Mutating an antibody Fv against a Halolamina DUF4160 protein

The target is a DUF4160 domain-containing protein from Halolamina, possibly a single domain of it: MATKQSQSDSRVGEFSINTQLHGHADGPEHVHVEISPVDRQTHMAIVAAGVDGRYSFDFRYTNGTVDVQKAYAEGMREPIDELPNWMDCVRERVENEMGA

The starting Fv has a heavy chain (HC) and a light chain (LC): VH: DVQLQESGPSLVKPSQTLSLTCSVTGDSITSDIWSWIRKFPGNRLEYMGYVDYEGNTYYNPSLKSRISITRDTSKNQYYLDLNSVTTEDTATYYCANRYQLYWGQGTLVTVSA VL: DIVLTQSPATLSVTPGNSVSLSCRASQSVFNFLHWYQQKSHESPRLLIKYALIRASGIPSRFSGSGSGTDFTLSINSVETEDFGMYFCQQENDPPYTFGGGTKLEIK

This is the structural model for those sequences.
């Protein structure tokens, strides 16, 4: 994998979403998402849902698709294998932000 | 740009309640999570707690229910109340937004008889 | 509580040389680790967030590396304005603790 390289400008995508308006009745109402590049191929999404927690996932964007590489949740002892179901609408929005 | 400014008394007597205000401009306090952090003499930093998007709070257990963090969304302000202070609560107090990780200028509060 | 141990406590450097500052966590904090600079009588200034991401406006001579328990802040070609205190902070497990700091001073 490419090592981290200094970039002239970091690109930041940023949005807020109410997951309950996107089919997730048990999901958080306030989710703040920030997208940052890590290297040429990999980005990091930070997903913040207040007391419902904070998540981080590394992803690659290819052919219109967000391919999650690693995921972490605040307070866990190990990387998580699956993101919560409500994260589906976050990933879809990230795909749209990356394609814009 | 988001700006945070602490205000309140610089001197508080032991056993009283320390009360501080953080005034936020450039963003709504419902759009982030808002923290109080303090720095003791000797450069030790302590995370005190936060209030989130919905007004829910987290408090550092070390403060043992002496702490209260509240907000007033109509004034775009949030508050720290620390009860039953002692001289060991002398510190510089900072407000900070949790996700953007920016801090106010800080205010020194001295607890002294 | 997660303990963050910063080393060295003091680092003396001649401007123009490069340095690395260490932060070690007592348990994994994944990438929920931030670096701050604090000069006398100022509030902390965010340098690196989430172990790797340089904050807006921070010069490219600052970079972060590491994950899990071992983290490094690197300063390539130290400038005179870089002298001061450096703190790491974890936000994985409450309470969100800070390291004890590294003082960067002129040699």
């Amino acid at each position: 994998m490419a090592t981290k390289q200094s970039q002239s400008d970091s690109r930041v995508g940023e949005f807020s979403i109410n997951t309950q308006l996107h089919g997730h009745a048990d999901g958080p109402e306030h989710v703040h998402v920030e997208i940052s590049p890590v290297d040429r191929q990999t980005h990091m999404a930070i997903v913040a849902a207040g007391v419902d927690g904070r998540y981080s996932f590394d992803f690659r964007y290819t052919n219109g698709t967000v391919d999650v590489q690693k995921a972490y949740a605040e307070g866990m002892r190990e990387p998580i294998d699956e993101l919560p179901n409500w994260m589906d609408c976050v990933r879809e929005r990230v795909e749209n932000e990356m394609g814009a | 740009d988001v700006q945070l400014q602490e205000s309140g008394p610089s001197l508080v007597k032991p056993s009283q309640t320390l009360s501080l205000t953080c005034s936020v401009t450039g963003d709504s306090i419902t759009s982030d999570i808002w923290s109080w952090i303090r720095k003791f003499p000797g450069n030790r930093l302590e995370y005190m707690g936060y209030v989130d998007y919905e007004g829910n709070t987290y408090y550092n257990p070390s403060l043992k229910s002496r702490i209260s963090i509240t907000r007033d969304t109509s004034k775009n302000q949030y508050y720290l109340d620390l009860n039953s202070v002692t001289t060991e609560d002398t510190a510089t107090y900072y407000c900070a937004n949790r996700y953007q990780l920016y801090w106010g200028q800080g205010t020194l509060v001295t607890v002294s008889a | 509580d997660i303990v963050l141990t910063q080393s060295p406590a003091t680092l003396s450097v001649t401007p123009g040389n490069s340095v690395s500052l260490s932060c070690r966590a007592s348990q994994s904090v994944f990438n929920f680790l931030h670096w701050y600079q604090q000069k006398s009588h100022e509030s902390p200034r965010l340098l690196i967030k989430y172990a790797l991401i340089r904050a807006s406006g921070i010069p490219s001579r600052f970079s972060g590396s590491g994950s899990g328990t071992d983290f490094t802040l690197s300063i390539n070609s130290v400038e005179t304005e870089d002298f001061g205190m450096y703190f790491c902070q974890q936000e994985n497990d409450p309470p969100y603790t800070f390291g004890g700091g590294t003082k960067l001073e002129i040699k």

The site is a surface of β-strands and adjoining loops. The LC covers strand residues such as M44, I46, R54, S56 and Y72, along with the loop from E74 to P79, while the HC lies against target H30 and A48 to V51. Numbering runs sequentially along each chain, and residues without an HC or LC label belong to the target. All structures and outcomes here are model predictions, untested by experiment. Each mutant is built on, and compared with, the best design so far, called the incumbent.

The first mutation is LC Y50L, in CDR-L2. The tyrosine rests against M44, I46 and R54, and hydrogen-bonds to R54. Compared with the incumbent, the mutant shows a large loss of predicted affinity. The model cannot place it reliably on the target, so its contacts are unknown. Leucine keeps the hydrophobic character but lacks the flat ring and hydroxyl, which probably suit a patch that is part nonpolar and part arginine.

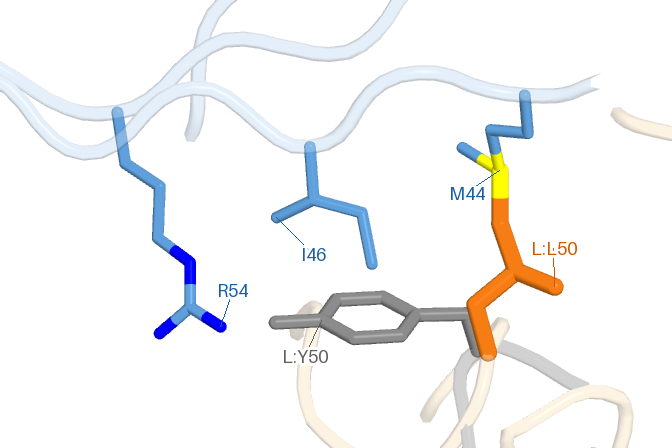
LC Y50L beside M44, I46 and R54, with the old side chain in gray, the new one in orange and target residues in blue. Each close-up shows one of several predicted models, with close polar atoms joined by dashes; a bond that most other predictions lack is treated as absent in the text.

LC I53S, in the same loop, replaces an isoleucine that lies against S36. The modelled complex appears far less stable than the incumbent, and its binding arrangement is uncertain. A small polar serine presumably cannot supply the nonpolar cover that isoleucine gives this strand.

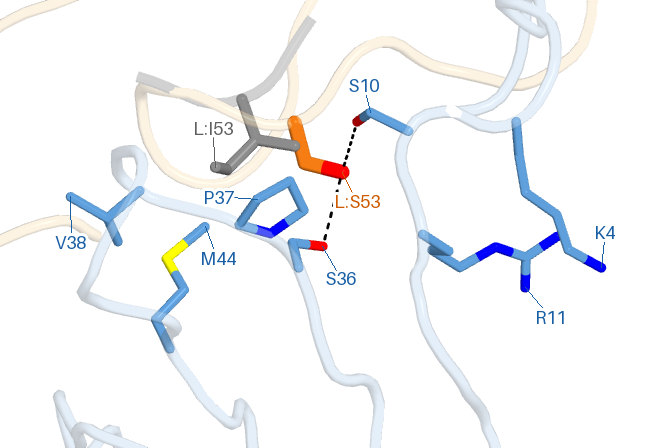
LC I53S with nearby target residues, including S36, P37, V38 and M44.

LC F32N changes a CDR-L1 phenylalanine nestled among R54, S56, Y72, A73 and E74. Computationally, this mutant binds much less favorably than the incumbent, with no dependable pose. The ring spans two segments of the target, and the smaller, polar asparagine probably leaves that space poorly filled.

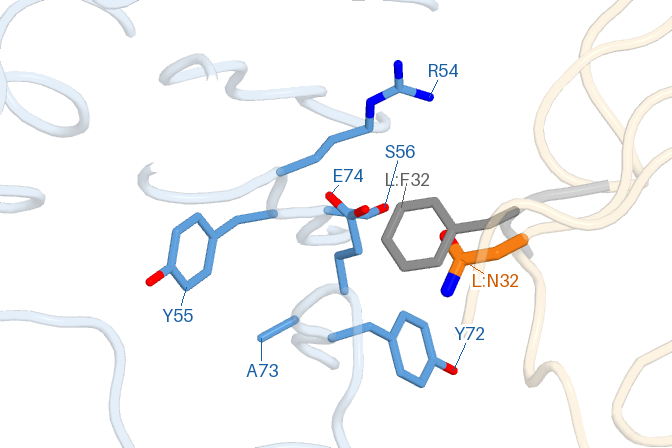
LC F32N laid onto the earlier design's pose, among R54, Y55, S56, Y72, A73 and E74.

Next door, LC N31E alters an asparagine that hydrogen-bonds to S56 and touches Y72. In the model, the mutation severely compromises binding, and no trustworthy pose emerges. Glutamate cannot donate a hydrogen bond as the amide can, and its negative charge may be unwelcome near D58, on the same strand as S56.

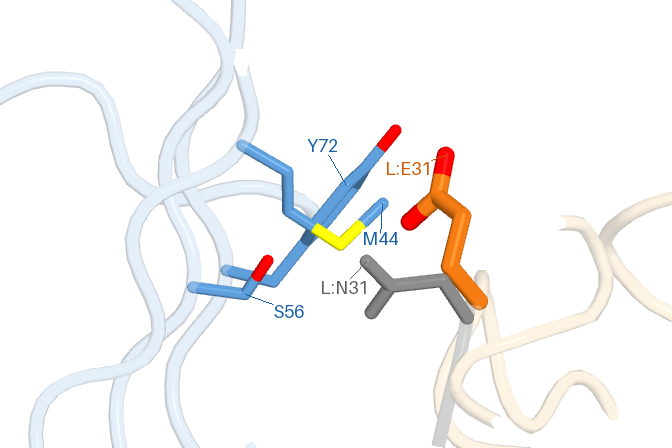
LC N31E laid onto the earlier design's pose, near M44, S56 and Y72.

HC D32N neutralizes a CDR-H1 aspartate that has no persistent contact with the target. The mutation is a predicted improvement for binding, and the mutant becomes the incumbent. The asparagine makes no lasting contact either. Elsewhere, LC I53 gains contact with M44, while the salt bridge from HC R98 to E74 and a hydrogen bond from LC R54 to the Q7 backbone disappear. These changes do not readily explain the gain, although shedding a negative charge may help against an acidic target.

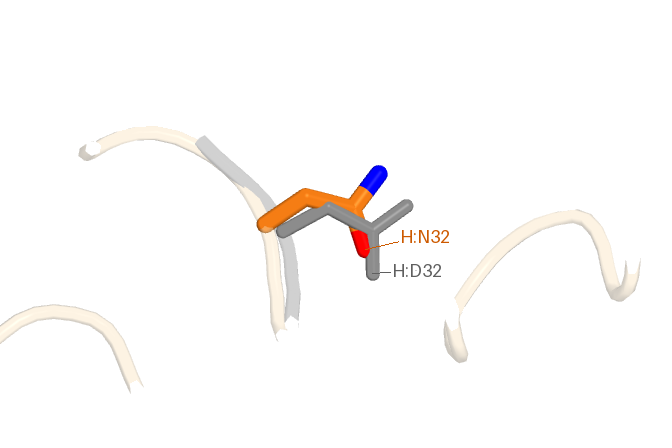
HC D32N, with no target residue close enough to be drawn.

LC F30V shrinks a CDR-L1 side chain that lies across Y72 and M76 to P79. With it in place, the binder is predicted to outbind the incumbent, so it is carried forward alongside HC D32N. Valine still touches Y72, R77 and E78 but gives up M76 and P79, and LC F32 loses contact with S56. In exchange, LC Q27 settles against R77, and LC S28 hydrogen-bonds to it through backbone atoms. The smaller side chain probably lets the two loops fit together more closely.

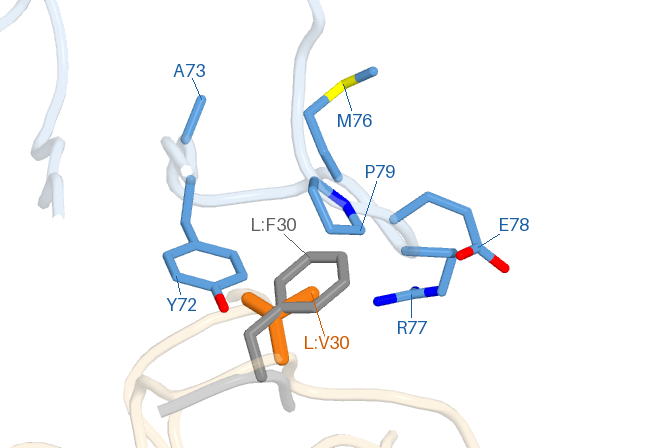
LC F30V beside Y72, A73 and the loop from M76 to P79.

HC Y53L, in CDR-H2, replaces a tyrosine that now contacts H30 and G50 and hydrogen-bonds to the backbone of H30 and A49. Predicted affinity is essentially unchanged, and the incumbent stays. Leucine keeps the packing on H30 and G50 without the hydrogen bonds. Other contacts are traded, with HC R98 regaining E74 and HC Q100 losing E14, for example. The tyrosine hydroxyl therefore seems dispensable.

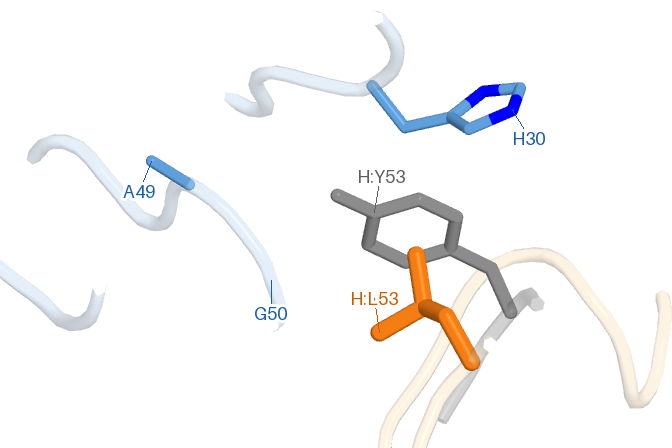
HC Y53L beside H30, A49 and G50.

HC I33L rearranges a CDR-H1 side chain that only grazes G50. The modelled complex appears about as stable as the incumbent, which is retained. The pose shifts, leucine finds no regular partner, and HC R98 loses a backbone hydrogen bond to R54. So marginal a contact with G50 probably contributes little.

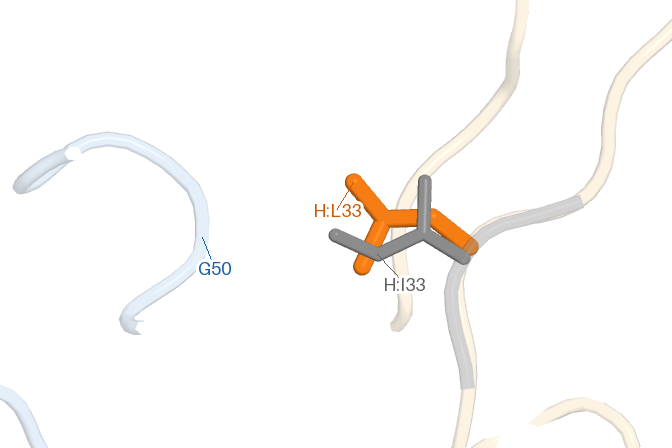
HC I33L near G50.

HC Y53R puts a positive charge in place of the tyrosine lying against H30 and G50. Computationally, the mutant binds less favorably than the incumbent. Arginine keeps a hydrogen bond to the H30 backbone but loses the packing, and among other changes HC Y99 loses contact with H32. Since leucine keeps the packing and is tolerated, nonpolar contact seems to matter more here than hydrogen bonding.

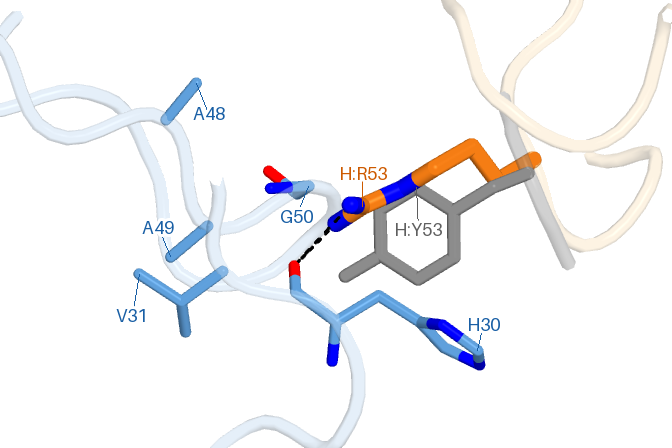
HC Y53R near H30, V31 and A48 to G50.

LC N92Y changes a CDR-L3 asparagine that sits against G75. Its main chain hydrogen-bonds to that of G75, and its side chain to the backbone of G75 and M76. In the model, the mutation badly compromises binding and leaves the pose unresolved. A compact amide suits the exposed backbone of a glycine-containing loop, and a bulky ring probably cannot reproduce those bonds.

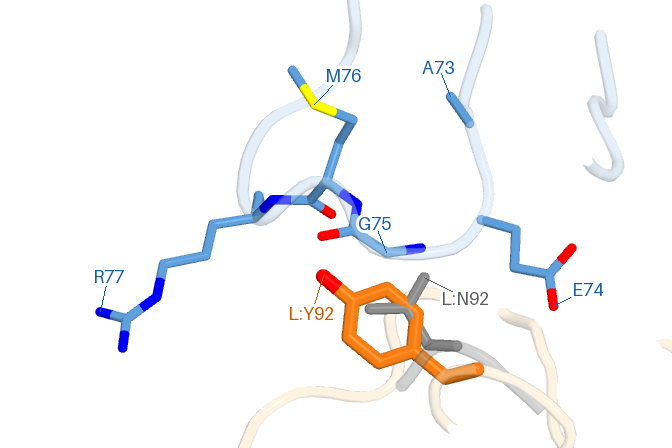
LC N92Y beside the target segment from A73 to R77.

LC N92W replaces the same backbone-binding asparagine with tryptophan. It is a major predicted setback for binding. The pose shifts, and the indole spreads over Y72 to M76. The main-chain bond to G75 survives, but the side-chain bonds vanish, as do the contact of LC Q27 and a hydrogen bond of LC S28 with R77. Together, the two aromatic mutants suggest that extra surface cannot replace a precise polar fit here.

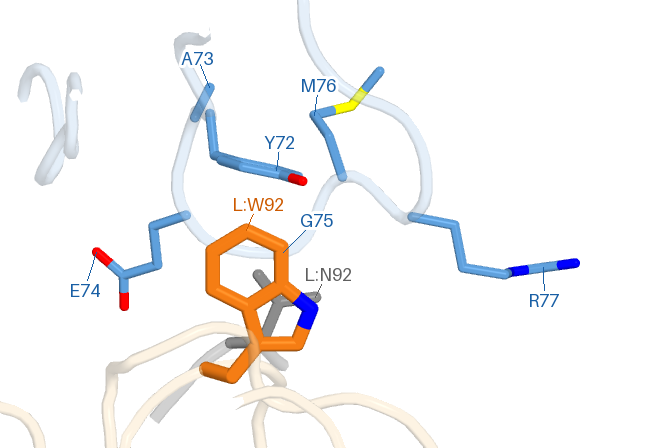
LC N92W beside the target segment from Y72 to R77.

HC E54S removes a CDR-H2 carboxylate that lies close to the like charge of E29. With it in place, the binder is predicted to roughly match the incumbent, and the mutation is not kept. Serine makes no consistent contact, and HC R98 loses its backbone bond to R54. The repulsion may be weak to begin with, as is common for charges exposed to water.

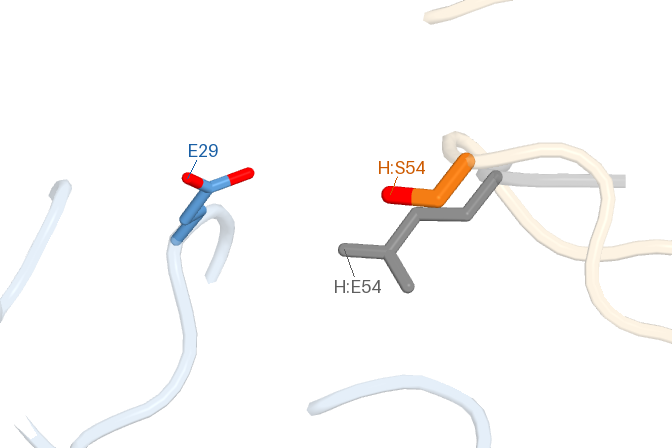
HC E54S near E29.

LC F32Y adds a hydroxyl to the ring that now sits among R54, Y55, Y72, A73 and E74. Compared with the incumbent, the mutant shows a large loss of predicted affinity. Tyrosine keeps most of the packing, losing Y55, and even forms hydrogen bonds to the backbone of R54, Y72 and E74. The contacts alone do not explain the loss. The hydroxyl may crowd a snug pocket or be costly to strip of water; taken with LC F32N, this points to a need for a nonpolar ring of phenylalanine's size.

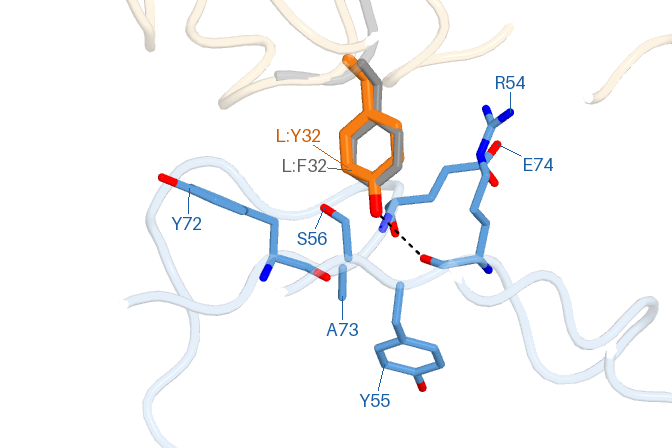
LC F32Y among R54, Y55, S56, Y72, A73 and E74.

LC N31R lengthens and charges the side chain that hydrogen-bonds to S56 and touches Y72. The modelled complex appears more stable than the incumbent, and this mutant takes its place. Arginine preserves both interactions, adds packing against M44 and S56, and reaches D58 to form a salt bridge. LC F32 also regains contact with S56. A long, positive hydrogen-bond donor seems to complement this patch, consistent with the poor prediction for glutamate at the same position.

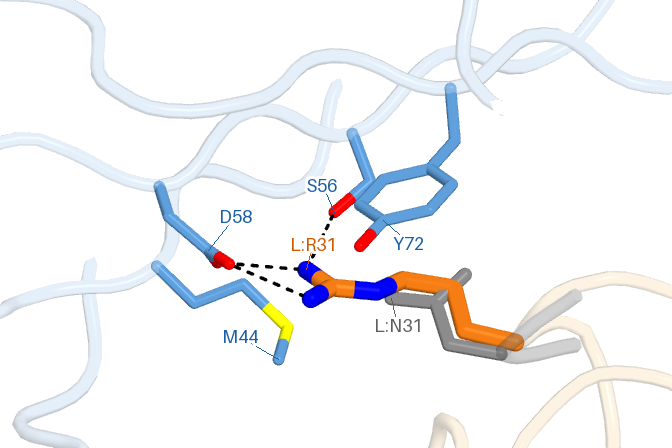
LC N31R beside M44, S56, D58 and Y72.

HC I33V shortens the isoleucine, which in the current incumbent rests on G50. Computationally, the mutant binds comparably, and the incumbent stands. Valine only brushes G50. As with leucine, weakening this contact seems to cost little.

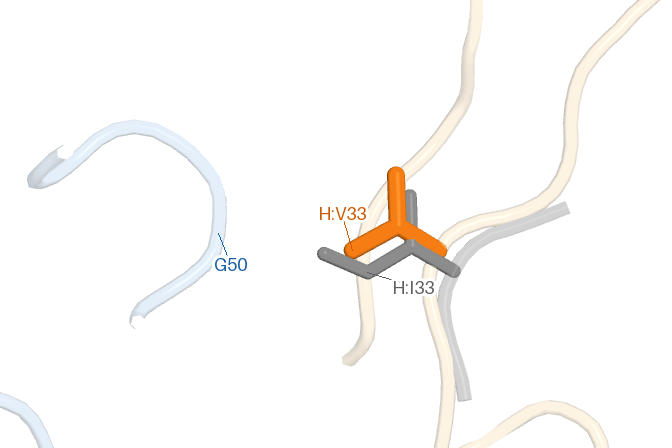
HC I33V near G50.

The best design overall carries HC D32N and LC F30V/N31R. Its interface is modelled with confidence, and it is predicted to bind far better than the starting Fv.

Its sequence is: VH: DVQLQESGPSLVKPSQTLSLTCSVTGDSITSNIWSWIRKFPGNRLEYMGYVDYEGNTYYNPSLKSRISITRDTSKNQYYLDLNSVTTEDTATYYCANRYQLYWGQGTLVTVSA VL: DIVLTQSPATLSVTPGNSVSLSCRASQSVVRFLHWYQQKSHESPRLLIKYALIRASGIPSRFSGSGSGTDFTLSINSVETEDFGMYFCQQENDPPYTFGGGTKLEIK

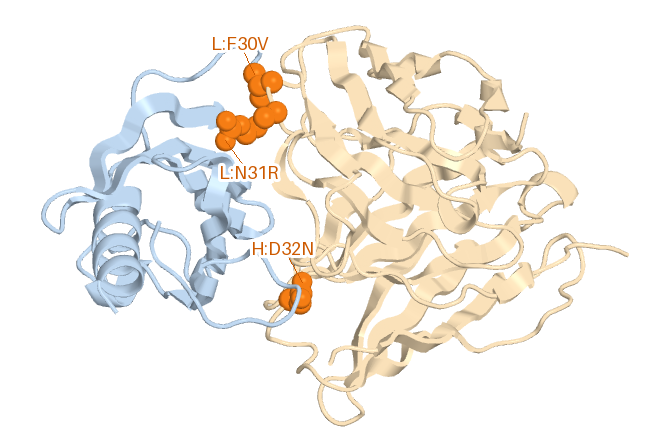
The final complex, with the target in pale blue, the binder in pale orange and side chains that differ from the start as orange spheres.

Against this target, the predictions favor an interface carried mainly by the LC. They favor tyrosine at LC 50 against I46 and R54, a sizeable hydrophobic residue at LC 53 over S36 and M44, phenylalanine at LC 32 between R54 and Y72 to E74, and asparagine at LC 92 to bond with the G75 and M76 backbone. LC 31 does best with arginine reaching D58, and LC 30 with a compact valine that appears to let CDR-L1 approach R77. Salt bridges from LC K49 to E34, LC E91 to R54 and LC D93 to R77 complete the modelled interface, though none is probed by mutation.

The HC positions sampled are more forgiving. The predictions prefer asparagine to aspartate at HC 32, accept tyrosine or leucine at HC 53, and are indifferent to the substitutions tried at HC 33 and HC 54. They disfavor an acid at LC 31, added polarity at LC 32, leucine at LC 50, serine at LC 53, large aromatics at LC 92 and arginine at HC 53.